# Changing a nanobody against a DUF448 domain-containing protein

The target is a DUF448 domain-containing protein from Actinomycetota: MTPLRTCVVCRASKPSGELVRVGYDAGRSWYLGTGNGRGAWWCQTGECRRDVPTGRLVRALRRPISLADGEAIASLLQGEQLDSSGVVRD

The starting nanobody, numbered sequentially along its chain: QVQLVESGGGLVQAGGSLTLSCVASGRTSGIYRMGWFRQAPGKEREFVAAIWVYSGIKNYADSVKGRFTISRDDAKNTVYLQMNSLKPEETAVYYCAASDFWRTFRSVEEYDYWGQGTQVTVSS

This is the structural model for those sequences.
């Protein structure tokens, strides 16, 4: 059985395969996909990937979320890759 | 609300360079993203470049990567677009845009505030 996860934007509860996960790790910074620790989830399709609700992310990830963090997460949700300095790769 | 004023447009020969500036004024504390779009005669307004205010993350349209550079001066609420190796097909009105939403940056509808535009003409 695929575990249910809640979209941080619309609050719908869905099988994890219908969502996209964002995680954080000291070596990788913010990333999309599977990984260790807490993640936050968005609906895979539709408008939800256009929003980064920082208050809900603080609760979901159990960590402070700066404005720069929110921007990095927004960039990832667009499918853009970040280098170690936080700049979108060419 | 927020007012955007572009400057730096003009006539330049192909292969030349030009720097555009956009000064934001008004209630700018809620602005998360600023960018540049352009519109050639008879065409739709298209994305050129954007910069996120707090992280400094930059993004470019594929057609301008390596030739254009976006940057921002936080103290002046000013965004710059350095355009190098300009091509005649880049003749257009260039618009500065800004958003107070934490959303994606490539679509016109993702931007709430717009400048009046500055003409860039690249002659062959």
């Amino acid at each position: 059985m695929t575990p249910l996860r809640t979209c941080v934007v619309c609050r719908a509860s869905k099988p994890s395969g219908e969502l996209v996960r964002v995680g954080y790790d000291a070596g990788r910074s913010w990333y999309l996909g599977t990984g260790n620790g807490r993640g936050a989830w968005w609906c895979q399709t539709g408008e939800c990937r256009r929003d980064v609700p920082t208050g809900r992310l603080v609760r979901a990830l159990r960590r402070p979320i700066s404005l720069a963090d929110g921007e990095a997460i927004a960039s990832l949700l667009q499918g853009e890759q970040l280098d170690s300095s936080g700049v979108v790769r060419d | 609300q927020v007012q955007l004023v572009e400057s730096g447009g003009g006539l330049v020969q192909a292969g030349g360079s030009l720097t555009l500036s956009c000064v934001a004024s008004g209630r700018t504390s809620g602005i998360y993203r600023m960018g540049w779009f352009r519109q050639a005669p008879g065409k739709e307004r298209e994305f050129v470049a954007a910069i996120w205010v707090y992280s400094g993350i930059k993004n470019y349209a594929d057609s301008v990567k390596g030739r254009f550079t976006i940057s921002r001066d936080d103290a002046k609420n000013t965004v710059y677009l350095q355009m190098n190796s300009l091509k005649p097909e880049e003749t257009a009105v260039y618009y500065c845009a800004a958003s107070d939403f934490w959303r994606t940056f490539r679509s016109v509808e993702e931007y709430d505030y717009w400048g009046q535009g500055t003409q860039v003409t690249v002659s062959s």

Every structure and outcome here is a prediction, and none comes from a binding experiment.

## Y32W/S55D/I57R

The first mutant enlarges the nanobody's Y32 in CDR1 and puts opposite charges in place of S55 and I57 in CDR2. The starting design has no reliable modelled position on the target, so none of these residues has a known partner.

The combination is predicted to be deleterious. The mutant's placement is also uncertain, and the loss cannot be traced to any one change.

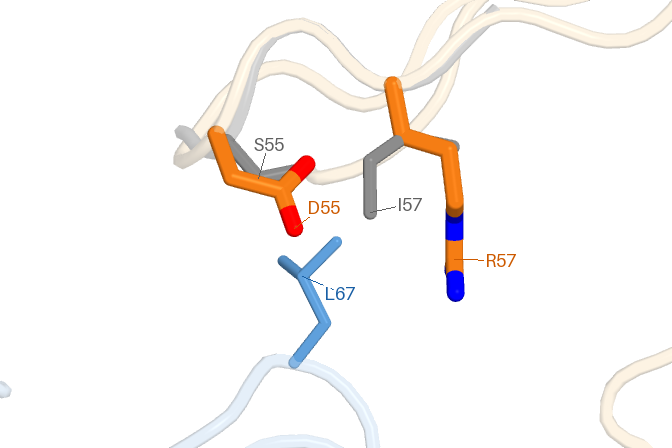
I57R and S55D with target L67, the old binder overlaid on the new pose; in close-ups, old side chains are gray, new ones orange and target residues blue. The close-ups each come from a single predicted structure, whose polar contacts are dashed; the text counts only contacts that most of the models share.

## F105R

In CDR3, the aromatic F105, whose contacts are unknown, becomes a flexible, positively charged arginine.

This change is predicted to be deleterious relative to the start. No dependable complex emerges, so the contacts offer no explanation.

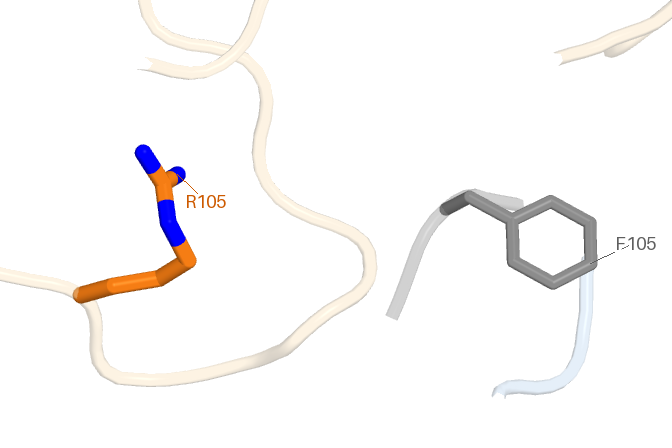
F105R, with the old binder overlaid on the new pose and no target residue near enough to draw.

## K58Y

K58 in CDR2 has no established target partner. Tyrosine removes its positive charge and supplies a ring with a hydroxyl group.

The predicted effect is deleterious. With the binding mode unresolved, the lost charge and the added bulk are both possible causes.

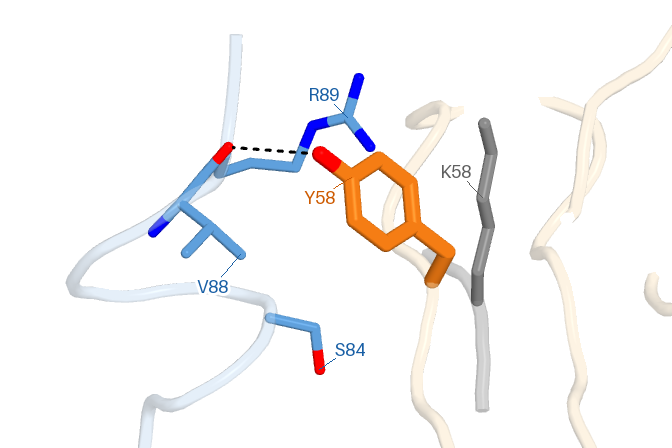
K58Y with target S84, V88 and R89.

## W102H

Histidine replaces W102 in CDR3, keeping an aromatic ring but making it smaller and more polar. What the tryptophan touches is still undetermined.

The swap is predicted to be roughly neutral, and the starting design is kept. Since neither version docks convincingly, this says little about the position's role in a well-formed interface.

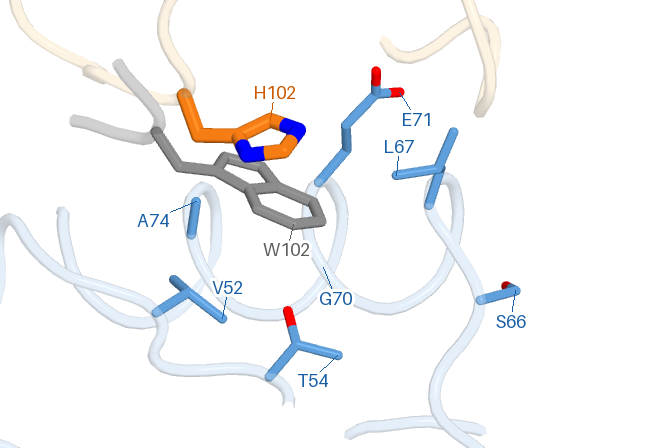
W102H with target residues including V52, L67, E71 and A74.

## Y54W

This mutant enlarges Y54 in CDR2, another residue without assignable contacts, to tryptophan.

The larger ring is predicted to be deleterious. Tryptophan offers more surface for packing but needs more room, and the model is too uncertain to show whether crowding is the trouble.

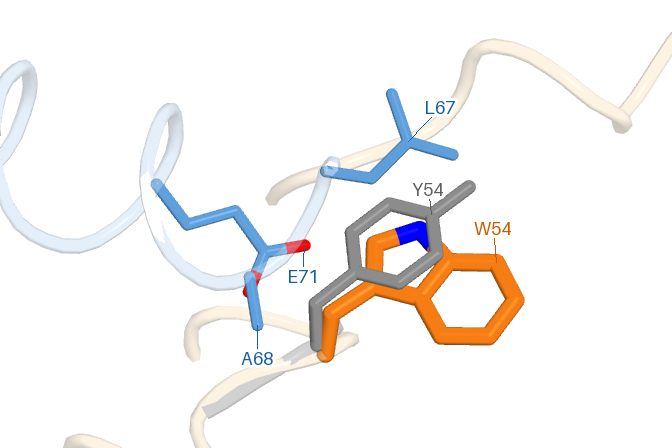
Y54W with target L67, A68 and E71, the old binder overlaid on the new pose.

## I57F

The branched I57 of CDR2, with no known neighbours on the target, gives way to phenylalanine. The position stays hydrophobic but becomes larger and flatter.

A deleterious effect is predicted. No trustworthy contacts account for it, though preserving hydrophobic character is evidently not enough here.

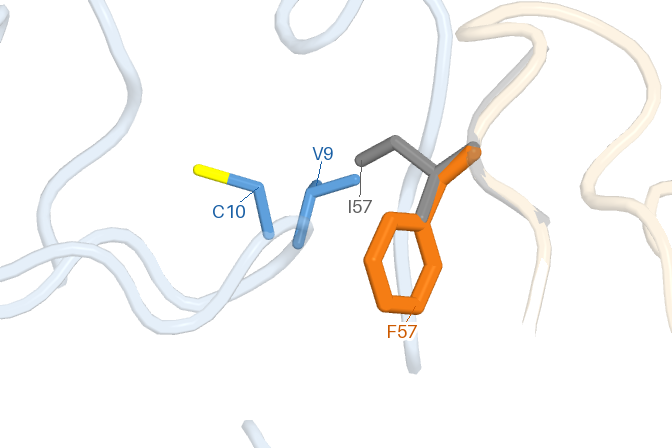
I57F with target V9 and C10, the old binder overlaid on the new pose.

## I57L

The same unplaced I57 becomes leucine, which has the same atoms but branches one carbon farther from the backbone.

Even this conservative change is predicted to be deleterious. Together with the phenylalanine result, it may point to a preference for isoleucine's shape, although no reliable structure supports that inference.

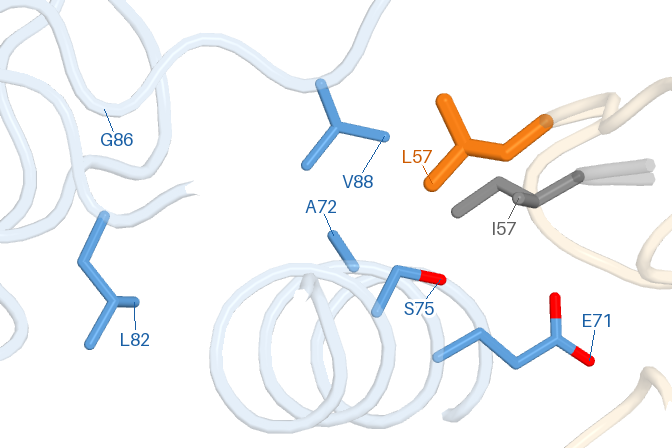
I57L with target residues including A72, S75, L82 and V88.

## R103Q

Glutamine replaces R103 in CDR3, removing a positive charge while keeping a polar side chain. The arginine's partners cannot be read from the starting model.

The change is predicted to be about neutral and is not carried forward. Removing this charge does not by itself settle the nanobody onto the target.

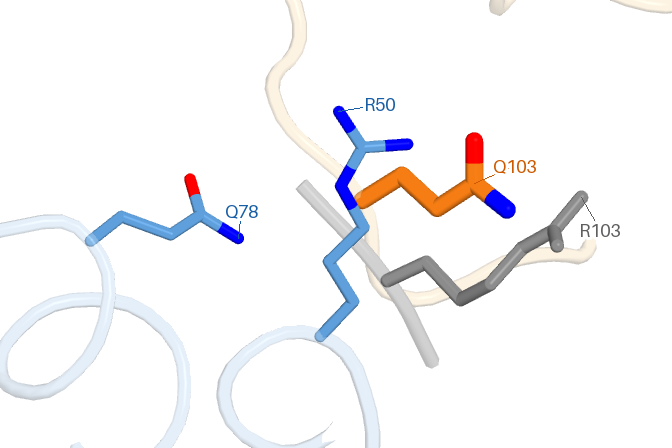
R103Q with target R50 and Q78.

## S55D/N59P/E110D

In CDR2, S55 gains a negative charge and N59 becomes proline, while E110 in CDR3 is shortened to aspartate. None of the original residues has defined contacts.

Together the changes are predicted to be deleterious. Proline restricts the backbone and removes its amide hydrogen, but with three changes and no settled complex, it cannot be singled out.

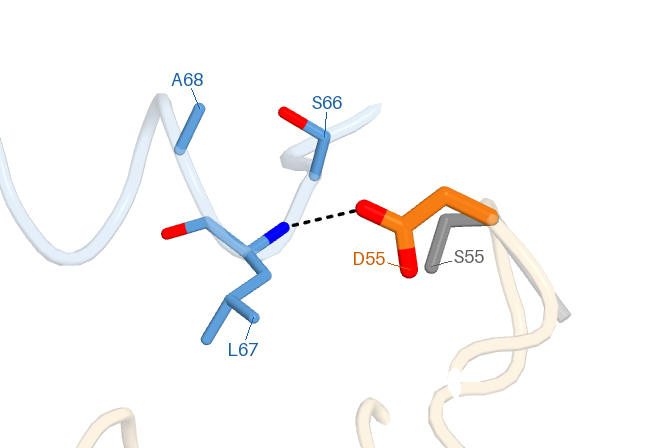
S55D with target S66, L67 and A68, the old binder overlaid on the new pose.

## K58M/W102Y/F105N

This mutant removes the charge of K58 in CDR2, shrinks the ring of W102 in CDR3 and makes the nearby F105 small and polar. Their starting contacts are all unknown.

The prediction for the set is deleterious. The docking remains ambiguous, leaving the cause open.

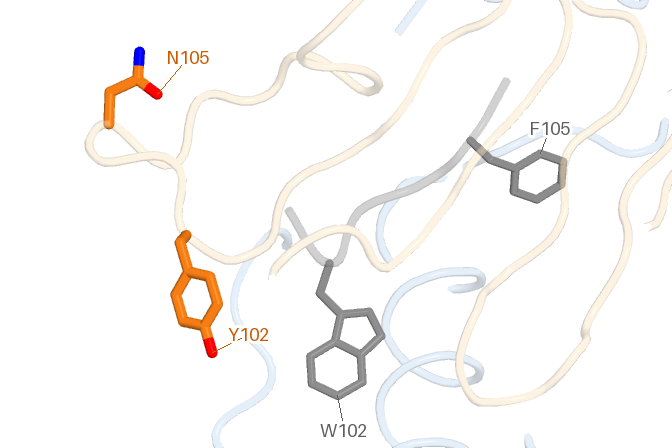
W102Y and F105N, with the old binder overlaid on the new pose and no target residue close enough to show.

## S55R/N59H/E110W

Larger side chains replace S55 and N59 in CDR2 and E110 in CDR3, none of which has an identified partner. Adding arginine and removing glutamate also makes the nanobody more positive.

This trio is predicted to be deleterious. It yields no credible binding mode, and the result judges the combination without revealing the worth of each member.

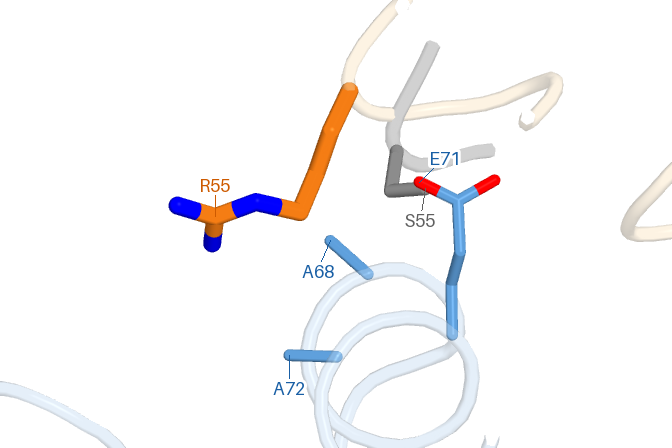
S55R with target A68, E71 and A72.

## Y54K/F105R/R106S

Two aromatic residues, Y54 in CDR2 and F105 in CDR3, become positively charged, and the neighbouring R106 becomes serine. Where the three originals meet the target is unresolved.

The mutant's predicted effect is deleterious, with no clear interface to explain it. F105R is also unfavorable alone in this background, but the other changes may contribute.

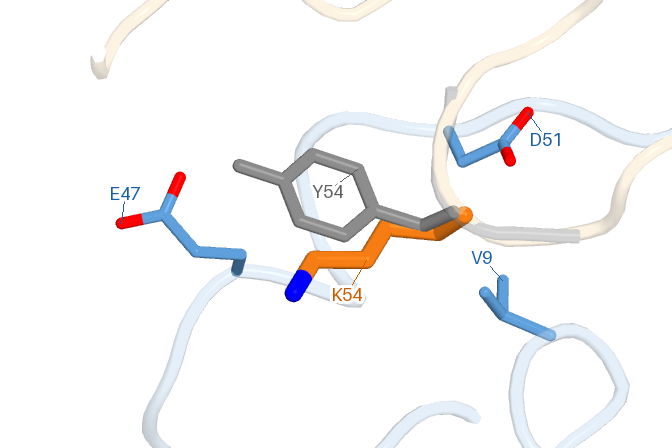
Y54K with target V9, E47 and D51, the old binder overlaid on the new pose.

## Y54L

Leucine replaces Y54 in CDR2, whose surroundings remain uncertain. The side chain becomes smaller and loses both its ring and its hydroxyl group.

The substitution is predicted to be deleterious. Contacts again give no reason, but neither a larger ring nor a smaller aliphatic group has improved on tyrosine.

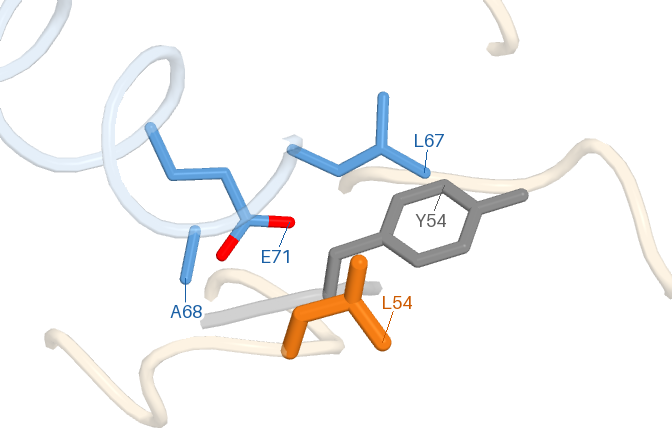
Y54L with target L67, A68 and E71.

## Y54N/K58Y/E110W

Here Y54 becomes a small amide and K58 a tyrosine in CDR2, while E110 in CDR3 becomes tryptophan. No partners can be assigned to the residues being replaced.

These changes are predicted to be deleterious as a group, and the complex stays poorly defined. Because K58Y is unfavorable alone, little can be concluded about asparagine at position 54.

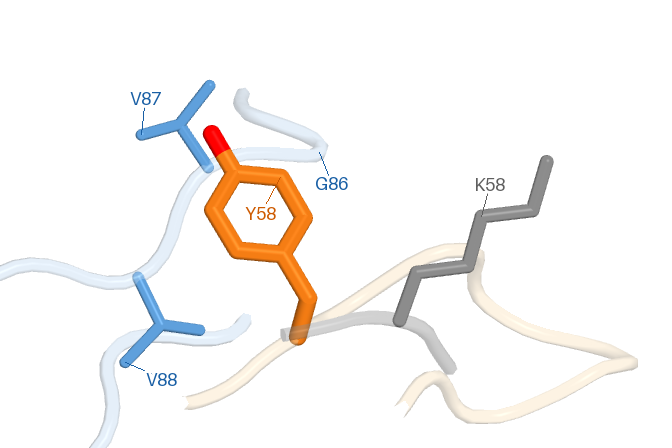
K58Y with target G86, V87 and V88.

## W102S

Serine strips away the whole ring system of W102 in CDR3, a residue still without established contacts.

The predicted effect is close to neutral, so the starting sequence remains the best design so far. As with histidine, the indifference may simply reflect the lack of a defined interface to disrupt.

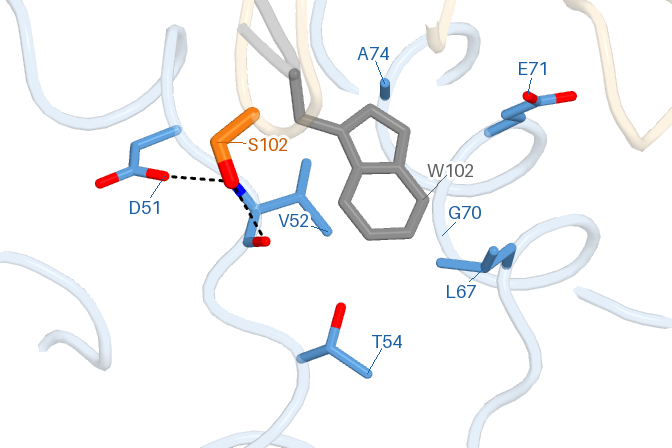
W102S with target residues including D51, V52, E71 and A74.

## Y54H

Y54 in CDR2, with its partners still unknown, becomes histidine. This smaller ring has nitrogens that can donate or accept hydrogen bonds.

The change is predicted to be beneficial, and the mutant becomes the best design so far. The nanobody now takes a defined position. H54 rests against the target's L67, A68 and E71, all on one helix, and its backbone hydrogen-bonds to E71.

A compact, polar ring plausibly suits a surface where hydrophobic side chains adjoin a glutamate. That would fit the poorer results with bulky tryptophan and nonpolar leucine. The flexible lysine and asparagine also lack a ring, though they appear only alongside other changes.

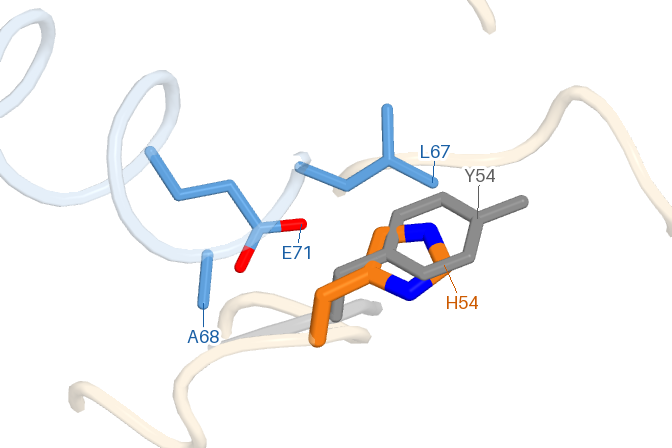
Y54H with target L67, A68 and E71.

## R103F

On the Y54H background, R103 in CDR3 becomes phenylalanine. The arginine lies against the target's R50, bringing two positive charges close together.

This replacement is predicted to be beneficial and is carried forward with Y54H. F103 keeps the contact with R50 and also reaches the target's Q78. Elsewhere, the nanobody's H54 gains a side-chain hydrogen bond to target E71, W102 meets target D51, and the T104 backbone bonds to target Q78. In exchange, the nanobody's N59 loses a hydrogen bond to E80, F105 leaves Q78, and E110 loses a salt bridge with R50.

The likely advantage is that phenylalanine removes repulsion while offering a flat face that can sit against arginine. Glutamine also removes the charge yet is about neutral, which suggests that the ring matters. That comparison is imperfect, because R103Q is made without H54.

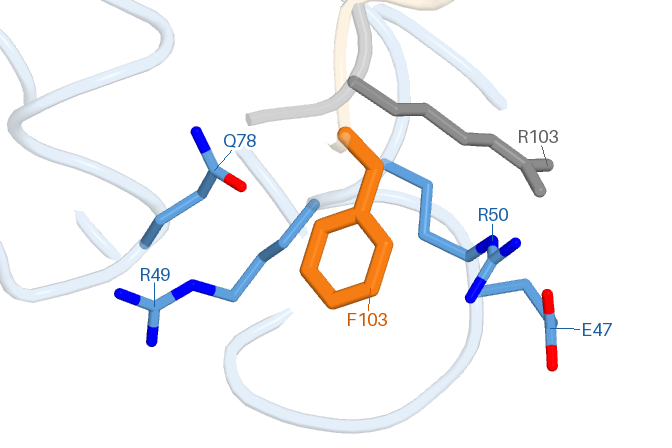
R103F with target E47, R49, R50 and Q78.

## Y32L/W52K/T104K

These changes are made on Y54H/R103F. The nanobody's Y32 in CDR1 only grazes target L67 and E71, W52 in CDR2 lies against target E71 and A74, and T104 in CDR3 bonds through its backbone to target Q78.

The combination is predicted to be deleterious and is dropped. K52 still touches E71, hydrogen-bonds to its backbone and forms a salt bridge with target E80, but no longer covers A74. L32 just brushes E71, and K104 loses the bond to Q78, keeping only a faint contact. The nanobody's R33 loses its own salt bridge with E80, and H54 its side-chain bond to E71. Its S55 shifts its packing from A68 to E71, while W102 picks up target T54 and L67.

The new salt bridge thus only replaces an existing one. Lost aromatic packing and hydrogen bonds may outweigh the gains, although no change is tested alone.

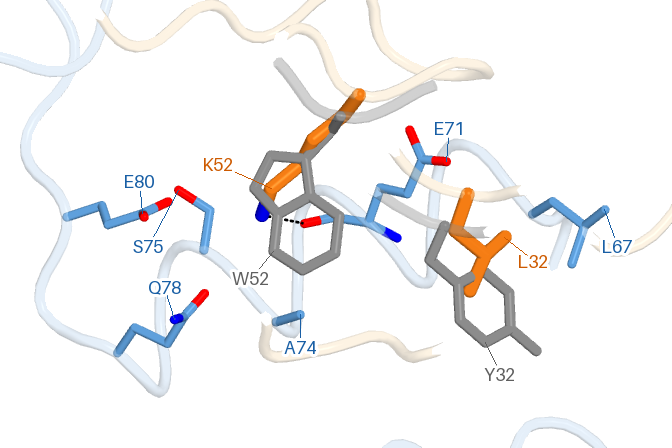
W52K and Y32L with target residues including L67, E71, A74 and E80.

## S55R/F101S/F105R

The background is again Y54H/R103F. S55 in CDR2 touches target A68 and hydrogen-bonds to target E71 through both its backbone and its side chain. In CDR3, F101 has no persistent target contact, and F105 rests against target E80.

This set is predicted to be strongly beneficial and is kept. R55 gives up serine's side-chain bond to E71 but retains the backbone bond. It lies along the target's A68 and A72, forms a salt bridge with D69 and reaches S29, on a strand, with a hydrogen bond. R105 packs against target Q78 and bonds to its backbone, while S101 makes no lasting contact. The nanobody's W52 also gains a hydrogen bond to target E80, and I57 loses contact with target A72.

Arginine plausibly suits position 55 because its long stem covers small alanines while its charged tip reaches an aspartate. Still, the gain belongs to all three changes together. On the starting sequence, F105R is unfavorable alone and S55R is part of an unfavorable trio, so their value may depend on an interface that is already in place.

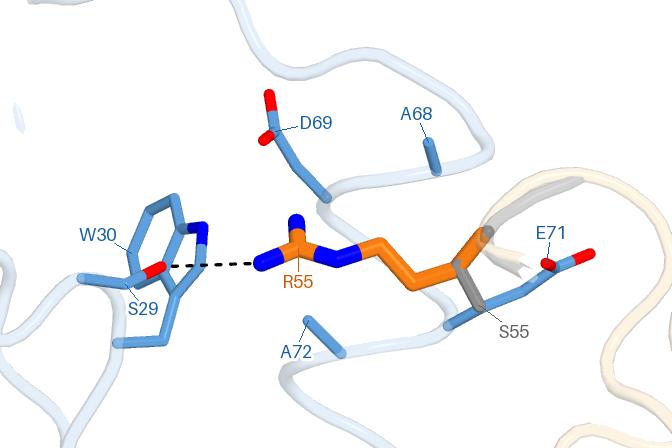
S55R with target residues including S29, A68, D69, E71 and A72.

## What the predictions favor for this target

The best design overall is Y54H/S55R/F101S/R103F/F105R, which has a confidently modelled interface and a large predicted advantage over the start: QVQLVESGGGLVQAGGSLTLSCVASGRTSGIYRMGWFRQAPGKEREFVAAIWVHRGIKNYADSVKGRFTISRDDAKNTVYLQMNSLKPEETAVYYCAASDSWFTRRSVEEYDYWGQGTQVTVSS

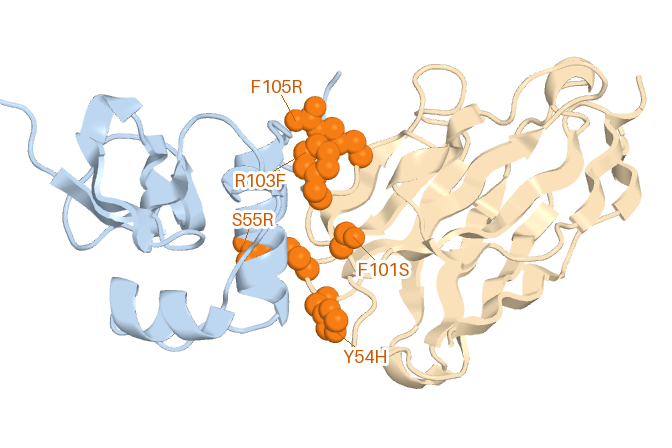
The whole final complex, with the target pale blue, the binder pale orange and side chains that differ from the start shown as orange spheres.

The predictions favor a binder centred on the target helix running from L67 to Q78. In CDR2, this means a compact polar ring at position 54 beside L67, A68 and E71, and a long, positive side chain at 55 that reaches D69. The nanobody's W52 covers target E71, A74 and S75 and shares target E80 with R33 of CDR1.

In CDR3, the favored residue at 103 is an uncharged aromatic against target R50 and Q78. The backbone of position 104 and an arginine at 105 supply hydrogen bonds to Q78. The nanobody's W102 spans target D51, V52, G70, E71 and A74, though its importance in this final complex is untested.

The target's C-terminal tail extends the interface. The nanobody's I57 touches L82, its K58 pairs backbone to backbone with G86 and V88, and N59 packs against V88. From the framework, Y60 meets target V87 and K65 bonds to the V88 backbone. The nanobody's R106 forms a salt bridge with target D90, although its D62 sits close to that same negative charge.

The predictions argue against a positive charge facing target R50, against tryptophan or leucine at binder position 54, and against the combination that puts lysines at 52 and 104. They also favor retaining I57 and K58, with the caution that those positions are tested only before the nanobody has a defined place on the target.